Client: The target is a PilT domain-containing protein from Alteromonadaceae.

Target sequence: MYLLDTSVLSALRNPKEDDAKLVEWAAQQQVFNLYISSISVLELKLAILQKRKTNASEGEALNTWLQKQVLQGFKGRIVAFDGEMAEYCAALHVPNPKSERDAMIAATCIVNNMSLVTRNPSDYKHIKIHTINPWEA

Starting binder: SLEELKERIKELKEEFDELYERLVEAGMTQKANSFEFFFGLIYNDAIESTENGTDDGTDEEKEAKRRDMIKNMEIVIRLMKEALQ

Here is the predicted structure of the unmutated complex.
């Protein structure tokens, strides 16, 4: 089971030429093995709301994509951040605090026994989770 | 031109639909549905932007975006063809 990082989802929406390895990796996966965190939904919606302030039409297009492709496409595969994950997340900040966001994502992976798919595995090098970078396969 | 790129995207959708049906007929329905999910992420964004007039940027920027989308749709199409062999 794979947890897709927010940036991976964004790249899959509007892939550039240098995202071809990600597209190839993703297209070979079984969709039932692909999950996202509710934190990624939060991050995407926050970015959309900010975009609407500077470009209403682009913000609306992004919101339609979030609703029709992300929320519907991952229905049943969006992991809610619950109390068990919160306990694991808290433990990751001791003895050394981490990024709050990164610790929540990592705790989600630990509790659910998932591999994290990310472009930036180095952000998690101090957390014992399995990471995959499809751009460097 | 932008209109040529939009037409190419619709042609890729038609090719995708044919390959999808061939995969289902070959008993690879789960794999076909996975290809449909990822092709749809790219295709539906391209169509929504075009049809709802939510495209932003210069004509050159709009064309470059669609050229990238086409290249990535073609990757999915290639993988579907490989799966049928």
């Amino acid at each position: 089971m794979y947890l897709l990082d927010t940036s991976v989802l964004s790249a899959l929406r509007n892939p550039k030429e240098d995202d071809a390895k990600l597209v190839e990796w993703a297209a070979q996966q079984q969709v039932f093995n692909l999950y996202i965190s509710s934190i990624s939904v939060l991050e995407l919606k926050l970015a959309i709301l900010q975009k609407r302030k500077t470009n209403a039409s682009e913000g609306e297009a992004l919101n339609t994509w979030l609703q029709k492709q992300v929320l519907q496409g991952f229905k049943g595969r969006i992991v809610a951040f619950d109390g068990e994950m919160a306990e694991y997340c808290a433990a990751l900040h001791v003895p050394n605090p981490k990024s709050e966001r990164d610790a929540m994502i990592a705790a989600t992976c630990i509790v659910n026994n998932m591999s994290l798919v990310t472009r930036n595995p180095s952000d998690y090098k101090h957390i014992k989770i399995h990471t995959i970078n499809p751009w460097e396969a | 031109s932008l209109e040529e790129l939009k037409e190419r995207i619709k042609e890729l959708k038609e090719e995708f639909d044919e390959l999808y049906e061939r995969l289902v007929e070959a008993g690879m329905t789960q794999k076909a549905n996975s290809f449909e999910f990822f092709f749809g992420l790219i295709y539906n964004d391209a169509i929504e932007s075009t049809e709802n007039g939510t495209d932003d940027g210069t004509d050159e920027e709009k064309e470059a975006k669609r050229r990238d989308m086409i290249k990535n749709m073609e990757i999915v199409i290639r993988l579907m063809k490989e799966a049928l062999q």

Consultant: All the structures and binding outcomes here come from computation, and none is measured.

Client: Binder L41 rests against target Q69, and binder I75 against target A20 and E24. Does L41H with I75A improve binding?

Consultant: No, predicted binding is far worse. No reliable pose emerges, so the new contacts are unknown. Losing hydrophobic surface may be the cause, but either swap could be responsible.

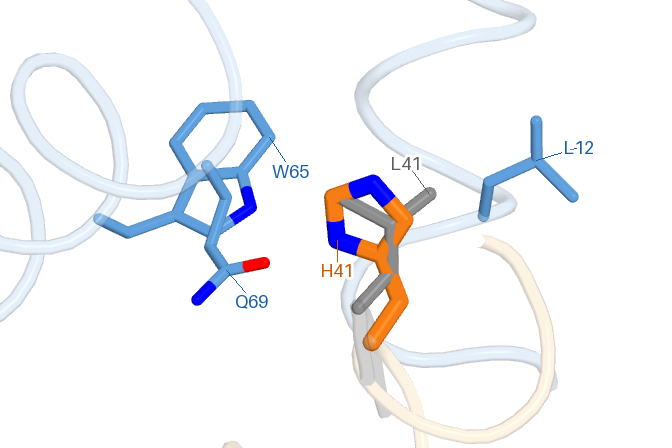
Binder swap L41H, with the old side chain gray, the new one orange and target L12, W65 and Q69 blue. In every panel, a dashed line is a polar contact in that particular model; some don't hold up in repeat predictions, and the text doesn't count them.

Client: Up, down or flat after L41S with L79F? Binder L41 touches target Q69, and L79 meets target E24 and Q28.

Consultant: Far down in the prediction, again with no trustworthy pose. Both rounds make binder position 41 polar, a plausible but unisolated cause. The starting design remains the parent.

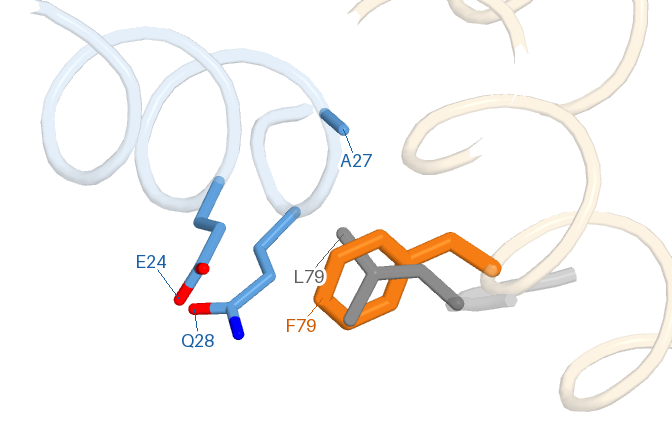
L79F beside target E24, A27 and Q28.

Client: How does binding shift, if at all, with D45E? The aspartate, in the binder's second helix, forms a salt bridge with target R13.

Consultant: Predicted binding shifts sharply upward, and this becomes the parent. Glutamate keeps the same packing and salt bridge. Its extra methylene may let the charges meet with less strain.

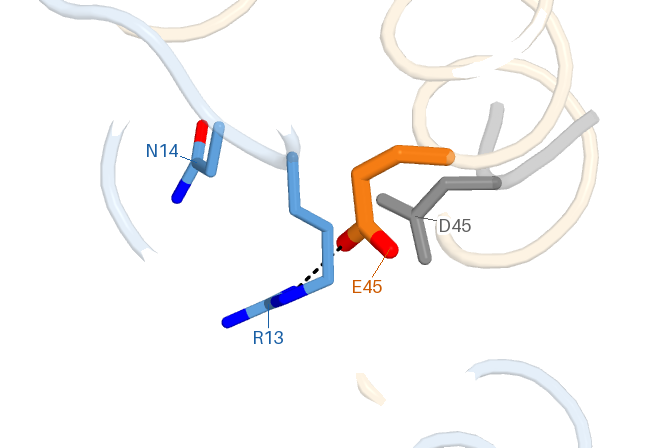
D45E beside target R13 and N14.

Client: Does N44Q help? The asparagine, on the same helix, only grazes target Q69.

Consultant: No, it is predicted to bind worse. Glutamine lies more fully against target Q69, so the contacts don't explain the drop.

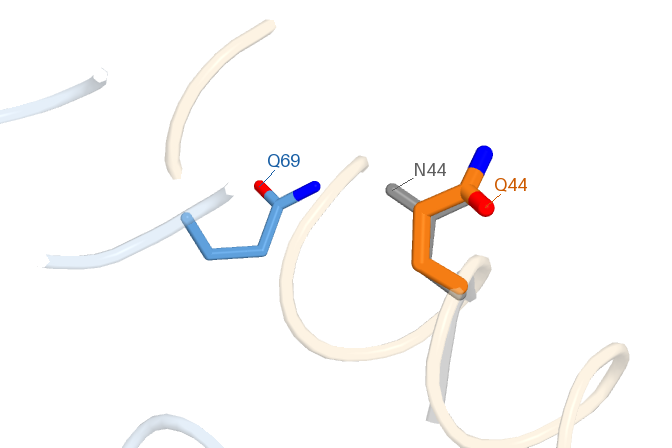
N44Q beside target Q69.

Client: Binder T54 sits in a loop against target S57 and E58. Up, down or flat with T54K?

Consultant: Steeply down, as modelled. Lysine reaches target A61 and hydrogen-bonds to target T64, while binder D68 loses its packing on target E17. The long side chain may nudge the whole binder out of position.

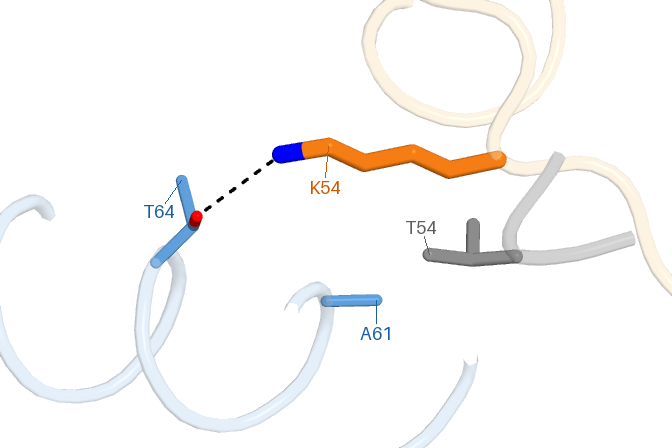
T54K near target A61 and T64, with the old binder overlaid on the new pose.

Client: How does binding shift with K71N? That lysine, in the binder's third helix, makes a salt bridge with target E17.

Consultant: The prediction shifts downward. Asparagine finds no lasting partner, and binder D68 also leaves target E17. A short, neutral side chain probably cannot replace the charge pair.

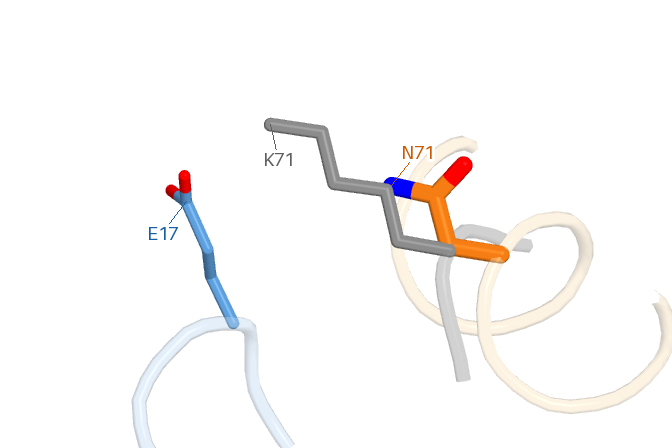
K71N beside target E17.

Client: Binder D68 lies against target K16 and E17, hydrogen-bonding to the latter's backbone despite their like charges. Does D68M bind better?

Consultant: No, computed binding is worse. Methionine keeps the packing but loses the hydrogen bond, and binder N72 loses its bond to the backbone of target K16. Extra bulk may unsettle this target loop enough to outweigh removing the repulsion.

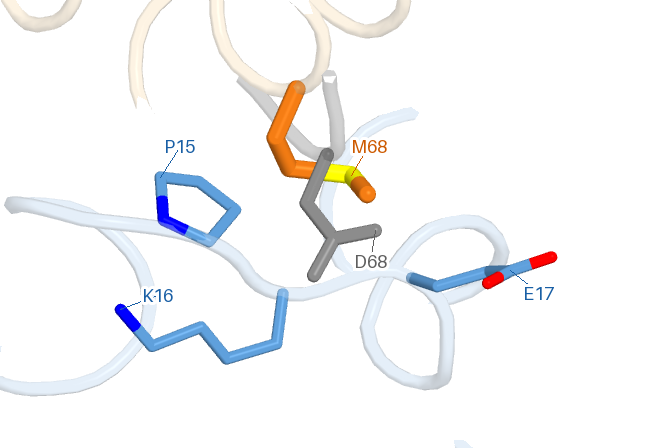
D68M beside target P15, K16 and E17.

Client: Up, down or flat for E45Q, M69I and L79V together? In the parent, E45 pairs with target R13, M69 touches target N14, and L79 meets target E24 and Q28.

Consultant: Flat in the prediction, so the parent stays. Q45 hydrogen-bonds to target R13, I69 skims target N14 and P15, and V79 touches target A27. Reach may matter more than charge at position 45, although new hydrogen bonds elsewhere could mask a loss.

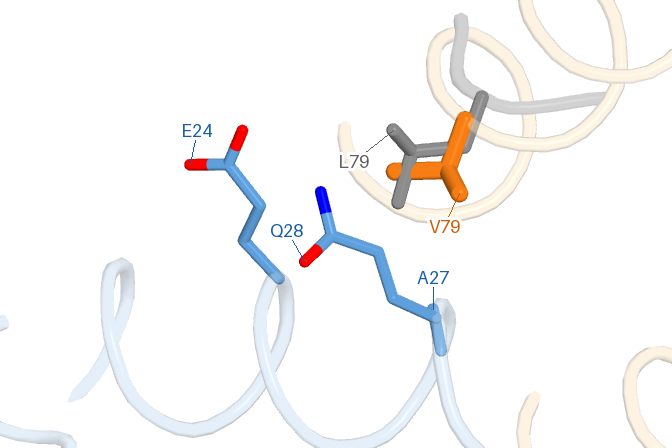
L79V beside target E24, A27 and Q28.

Client: How does binding move with D68Y and I75N? Binder D68 contacts target K16 and E17, while I75 covers target A20 and E24.

Consultant: It is predicted to fall a long way, with no dependable pose to inspect. Crowding the target loop and losing a nonpolar contact are both plausible, and this round cannot separate them.

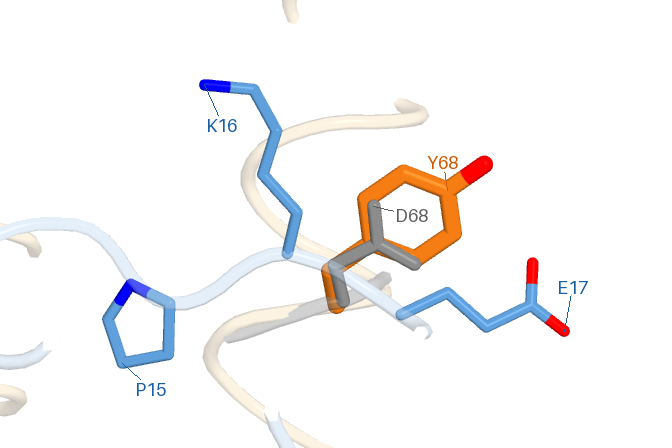
D68Y beside target P15, K16 and E17.

Client: Does R78Y improve binding? The arginine, late in the third helix, forms a salt bridge with target E24.

Consultant: No, modelled binding weakens. Tyrosine holds no stable contact, and binder L79 comes away from target Q28. New contacts around the binder's loop apparently don't repay the lost charge pair.

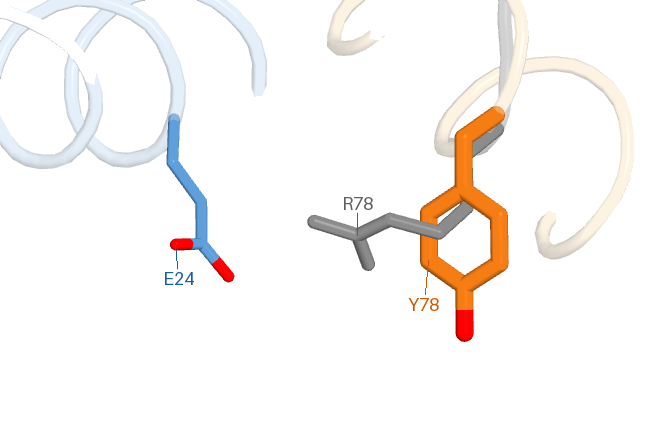
R78Y beside target E24.

Client: Binder M69 leans on N14 in a target loop. Up, down or flat with M69Y?

Consultant: Far down, by prediction. Tyrosine hardly reaches target N14, and neighbouring binder D68 loses its packing and hydrogen bond with target E17. A broad, rigid ring probably fits poorly beside this loop.

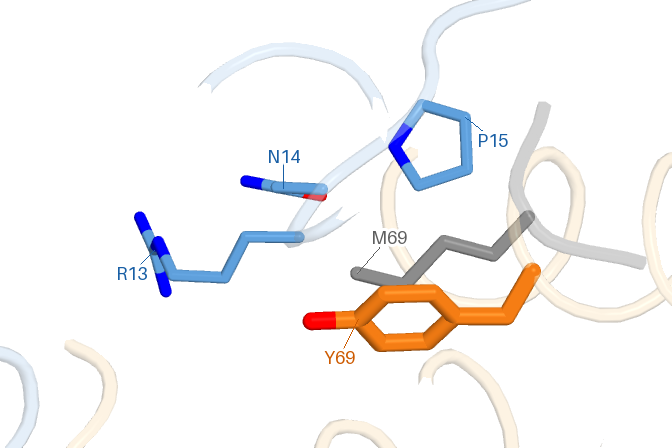
M69Y beside target R13, N14 and P15.

Client: How does binding shift with L41W? The leucine, midway along the second helix, touches target Q69.

Consultant: Upward in the prediction, giving a new parent. Tryptophan spreads over target L9, L12, R13, W65, Q69, V70 and F74. Its ring likely fills a largely hydrophobic pocket, although binder F38 gives up some packing.

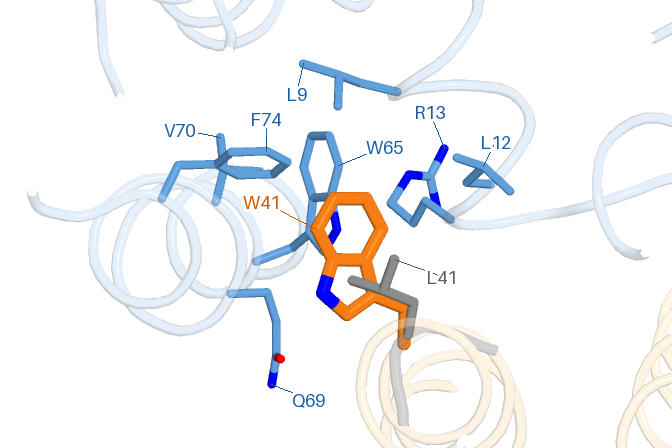
L41W among target L9, L12, R13, W65, Q69, V70 and F74.

Client: Do I42Q, T54I and K65G together help? Binder I42 touches target P15, T54 meets target S57 and A61, and K65 brushes target N14.

Consultant: No, predicted binding is much worse. Q42 adds a hydrogen bond to the backbone of target L12, I54 keeps only target A61, and G65 has no regular partner. Burying a polar group, enlarging the loop residue or loosening a helix with glycine could each contribute.

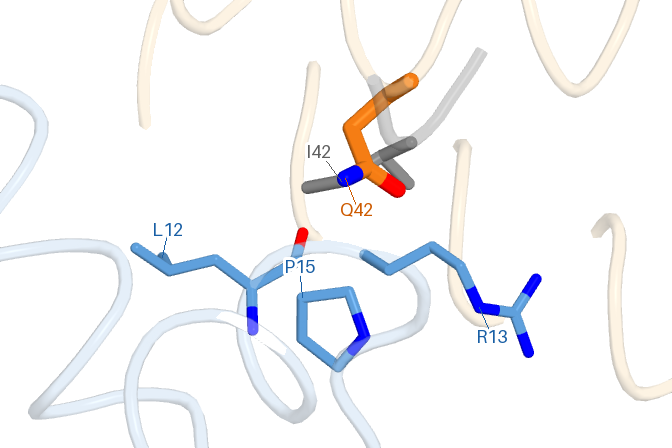
I42Q beside target L12, R13 and P15.

Client: Up, down or flat with F38T, D56E and A64K? Binder F38 lies against target L12, A26 and L34. Binder D56 hydrogen-bonds to target N55 near the like-charged E58, and binder A64 has no consistent contact.

Consultant: Up, as computed, and all three enter the parent. T38 hydrogen-bonds to the backbone of target A27, E56 keeps the aspartate's contacts, and K64 just reaches target E17. A smaller residue may suit the space beside binder W41, but no swap can take sole credit.

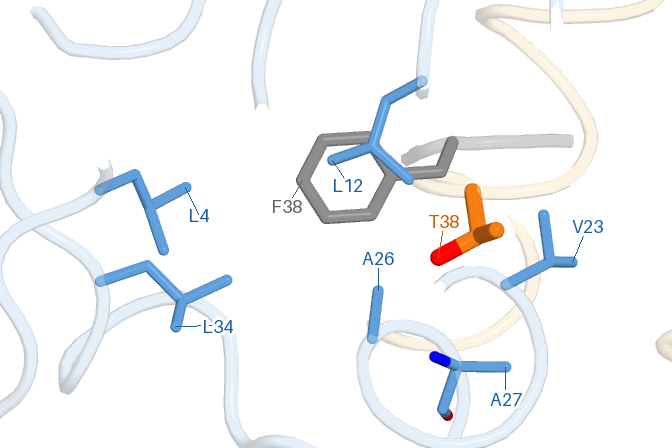
F38T among target L4, L12, V23, A26, A27 and L34.

Client: How does binding shift with D68G? The aspartate still rests on target K16 and E17.

Consultant: Predicted binding hardly shifts, so D68 stays. Glycine only skims target P15, K16 and E17, while binder E56 gains a salt bridge with target K51. Relief from repulsion may offset lost packing, and the site seems to tolerate shrinking better than growing.

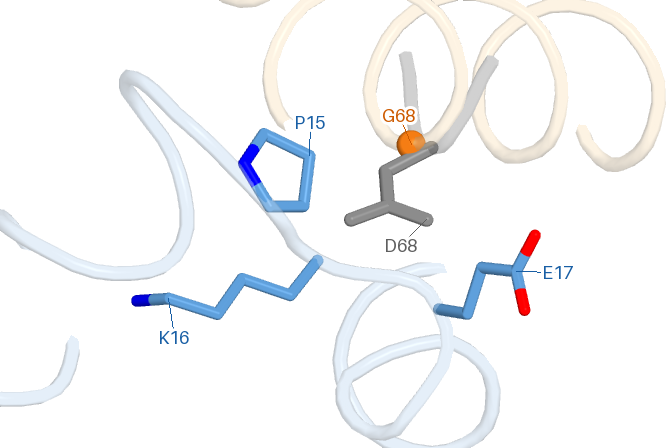
D68G beside target P15, K16 and E17.

Client: Does W41M bind better? The tryptophan now contacts target L9, L12, W65, Q69, V70 and F74.

Consultant: No, expected binding stays about the same, and the parent keeps W41. Methionine touches just target L12, while binder I42 and N44 pick up target V23 and Q69, respectively. Those gains may compensate, so the large ring does not appear essential.

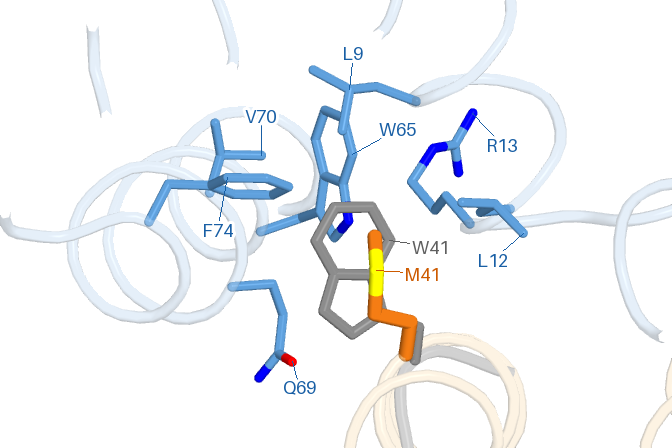
W41M among target L9, L12, R13, W65, Q69, V70 and F74.

Client: Up, down or flat after T54S? The threonine sits against target S57 and A61.

Consultant: Flat, as modelled, so T54 stays. Serine lightly brushes target S57, E58 and A61. Given the lysine result, staying small may matter more here than packing closely.

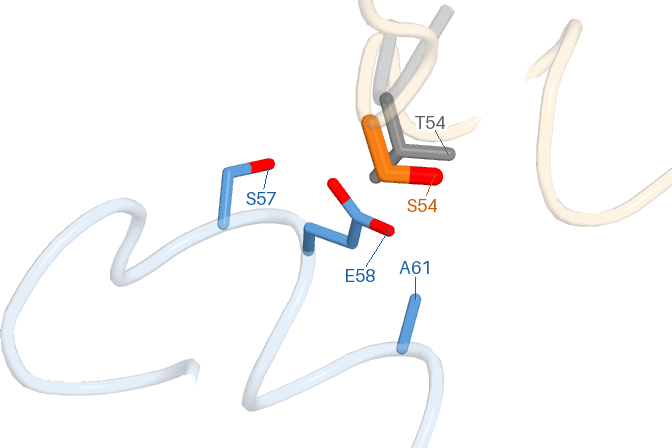
T54S beside target S57, E58 and A61.

Client: How does binding shift with Q30W and M69L? Binder Q30 hydrogen-bonds to the target's own Q30, and binder M69 now only grazes target N14 and P15.

Consultant: It shifts upward in the prediction, and both swaps join the parent. W30 lies against target Q30, and L69 settles onto target N14 and P15. Better nonpolar packing at either site could explain the gain.

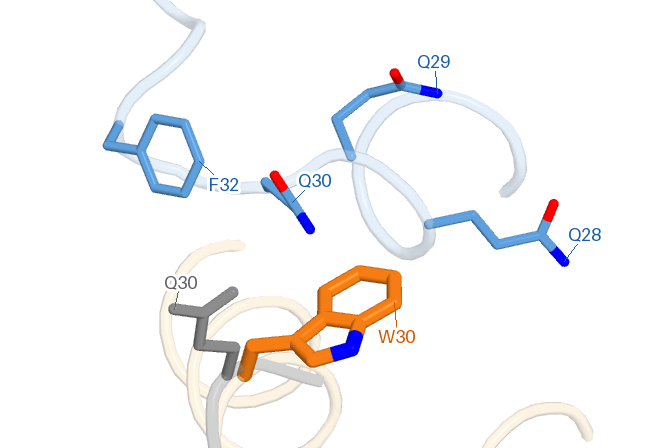
Binder Q30W beside target Q28, Q29, Q30 and F32.

Client: Does F37M improve binding? That second-helix phenylalanine nestles against target V31, L34 and F74.

Consultant: No, predicted binding is about the same, so F37 stays. Methionine retains only target L34, and binder T38 loses its hydrogen bond. A flexible hydrophobic side chain may be enough here.

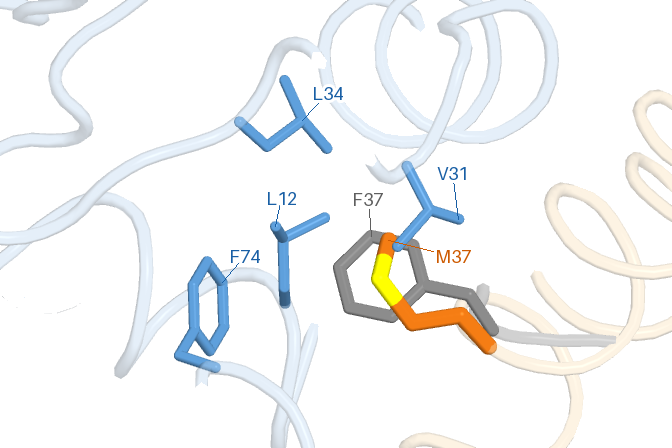
F37M beside target L12, V31, L34 and F74.

Client: Which design ranks best overall?

Consultant: The one carrying Q30W, F38T, L41W, D45E, D56E, A64K and M69L. It is predicted to bind far better than the start, with a confidently modelled interface.

Its sequence is: SLEELKERIKELKEEFDELYERLVEAGMTWKANSFEFTFGWIYNEAIESTENGTDEGTDEEKEKKRRDLIKNMEIVIRLMKEALQ

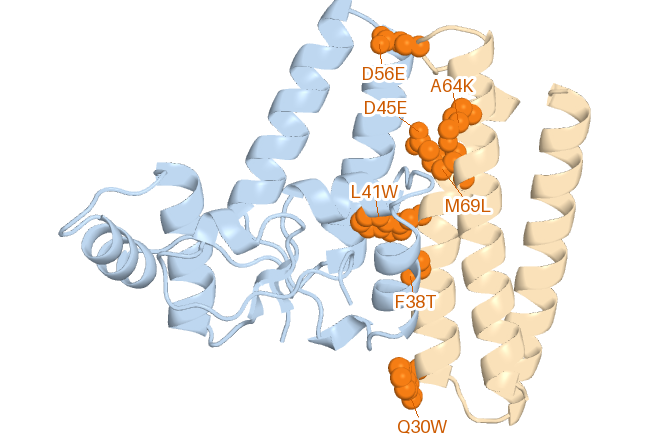
The whole final complex, with the target pale blue, the binder pale orange and side chains that differ from the start as orange spheres.

Client: What does this target want from a binder?

Consultant: On the binder's second helix, the predictions favor glutamate over aspartate at 45, facing target R13, and tryptophan over leucine at 41, facing the hydrophobic pocket. Single swaps support both, although methionine does about as well at 41 in a later parent, and can also replace F37. W30, T38, E56, K64 and L69 are favored only as parts of combinations.

On the third helix, they favor positive side chains at 71 and 78, opposite target E17 and E24. Binder N72 hydrogen-bonds to the target loop's backbone and I75 covers target A20 and E24, though neither is tested alone. In the binder's loop, position 54 suits a small residue such as threonine or serine.

The predictions disfavor lysine at 54, glutamine at 44, added bulk at 68 and tyrosine at 69. Polar replacements at 41, 42 and 75 also look best avoided, with the caution that each comes only alongside other swaps.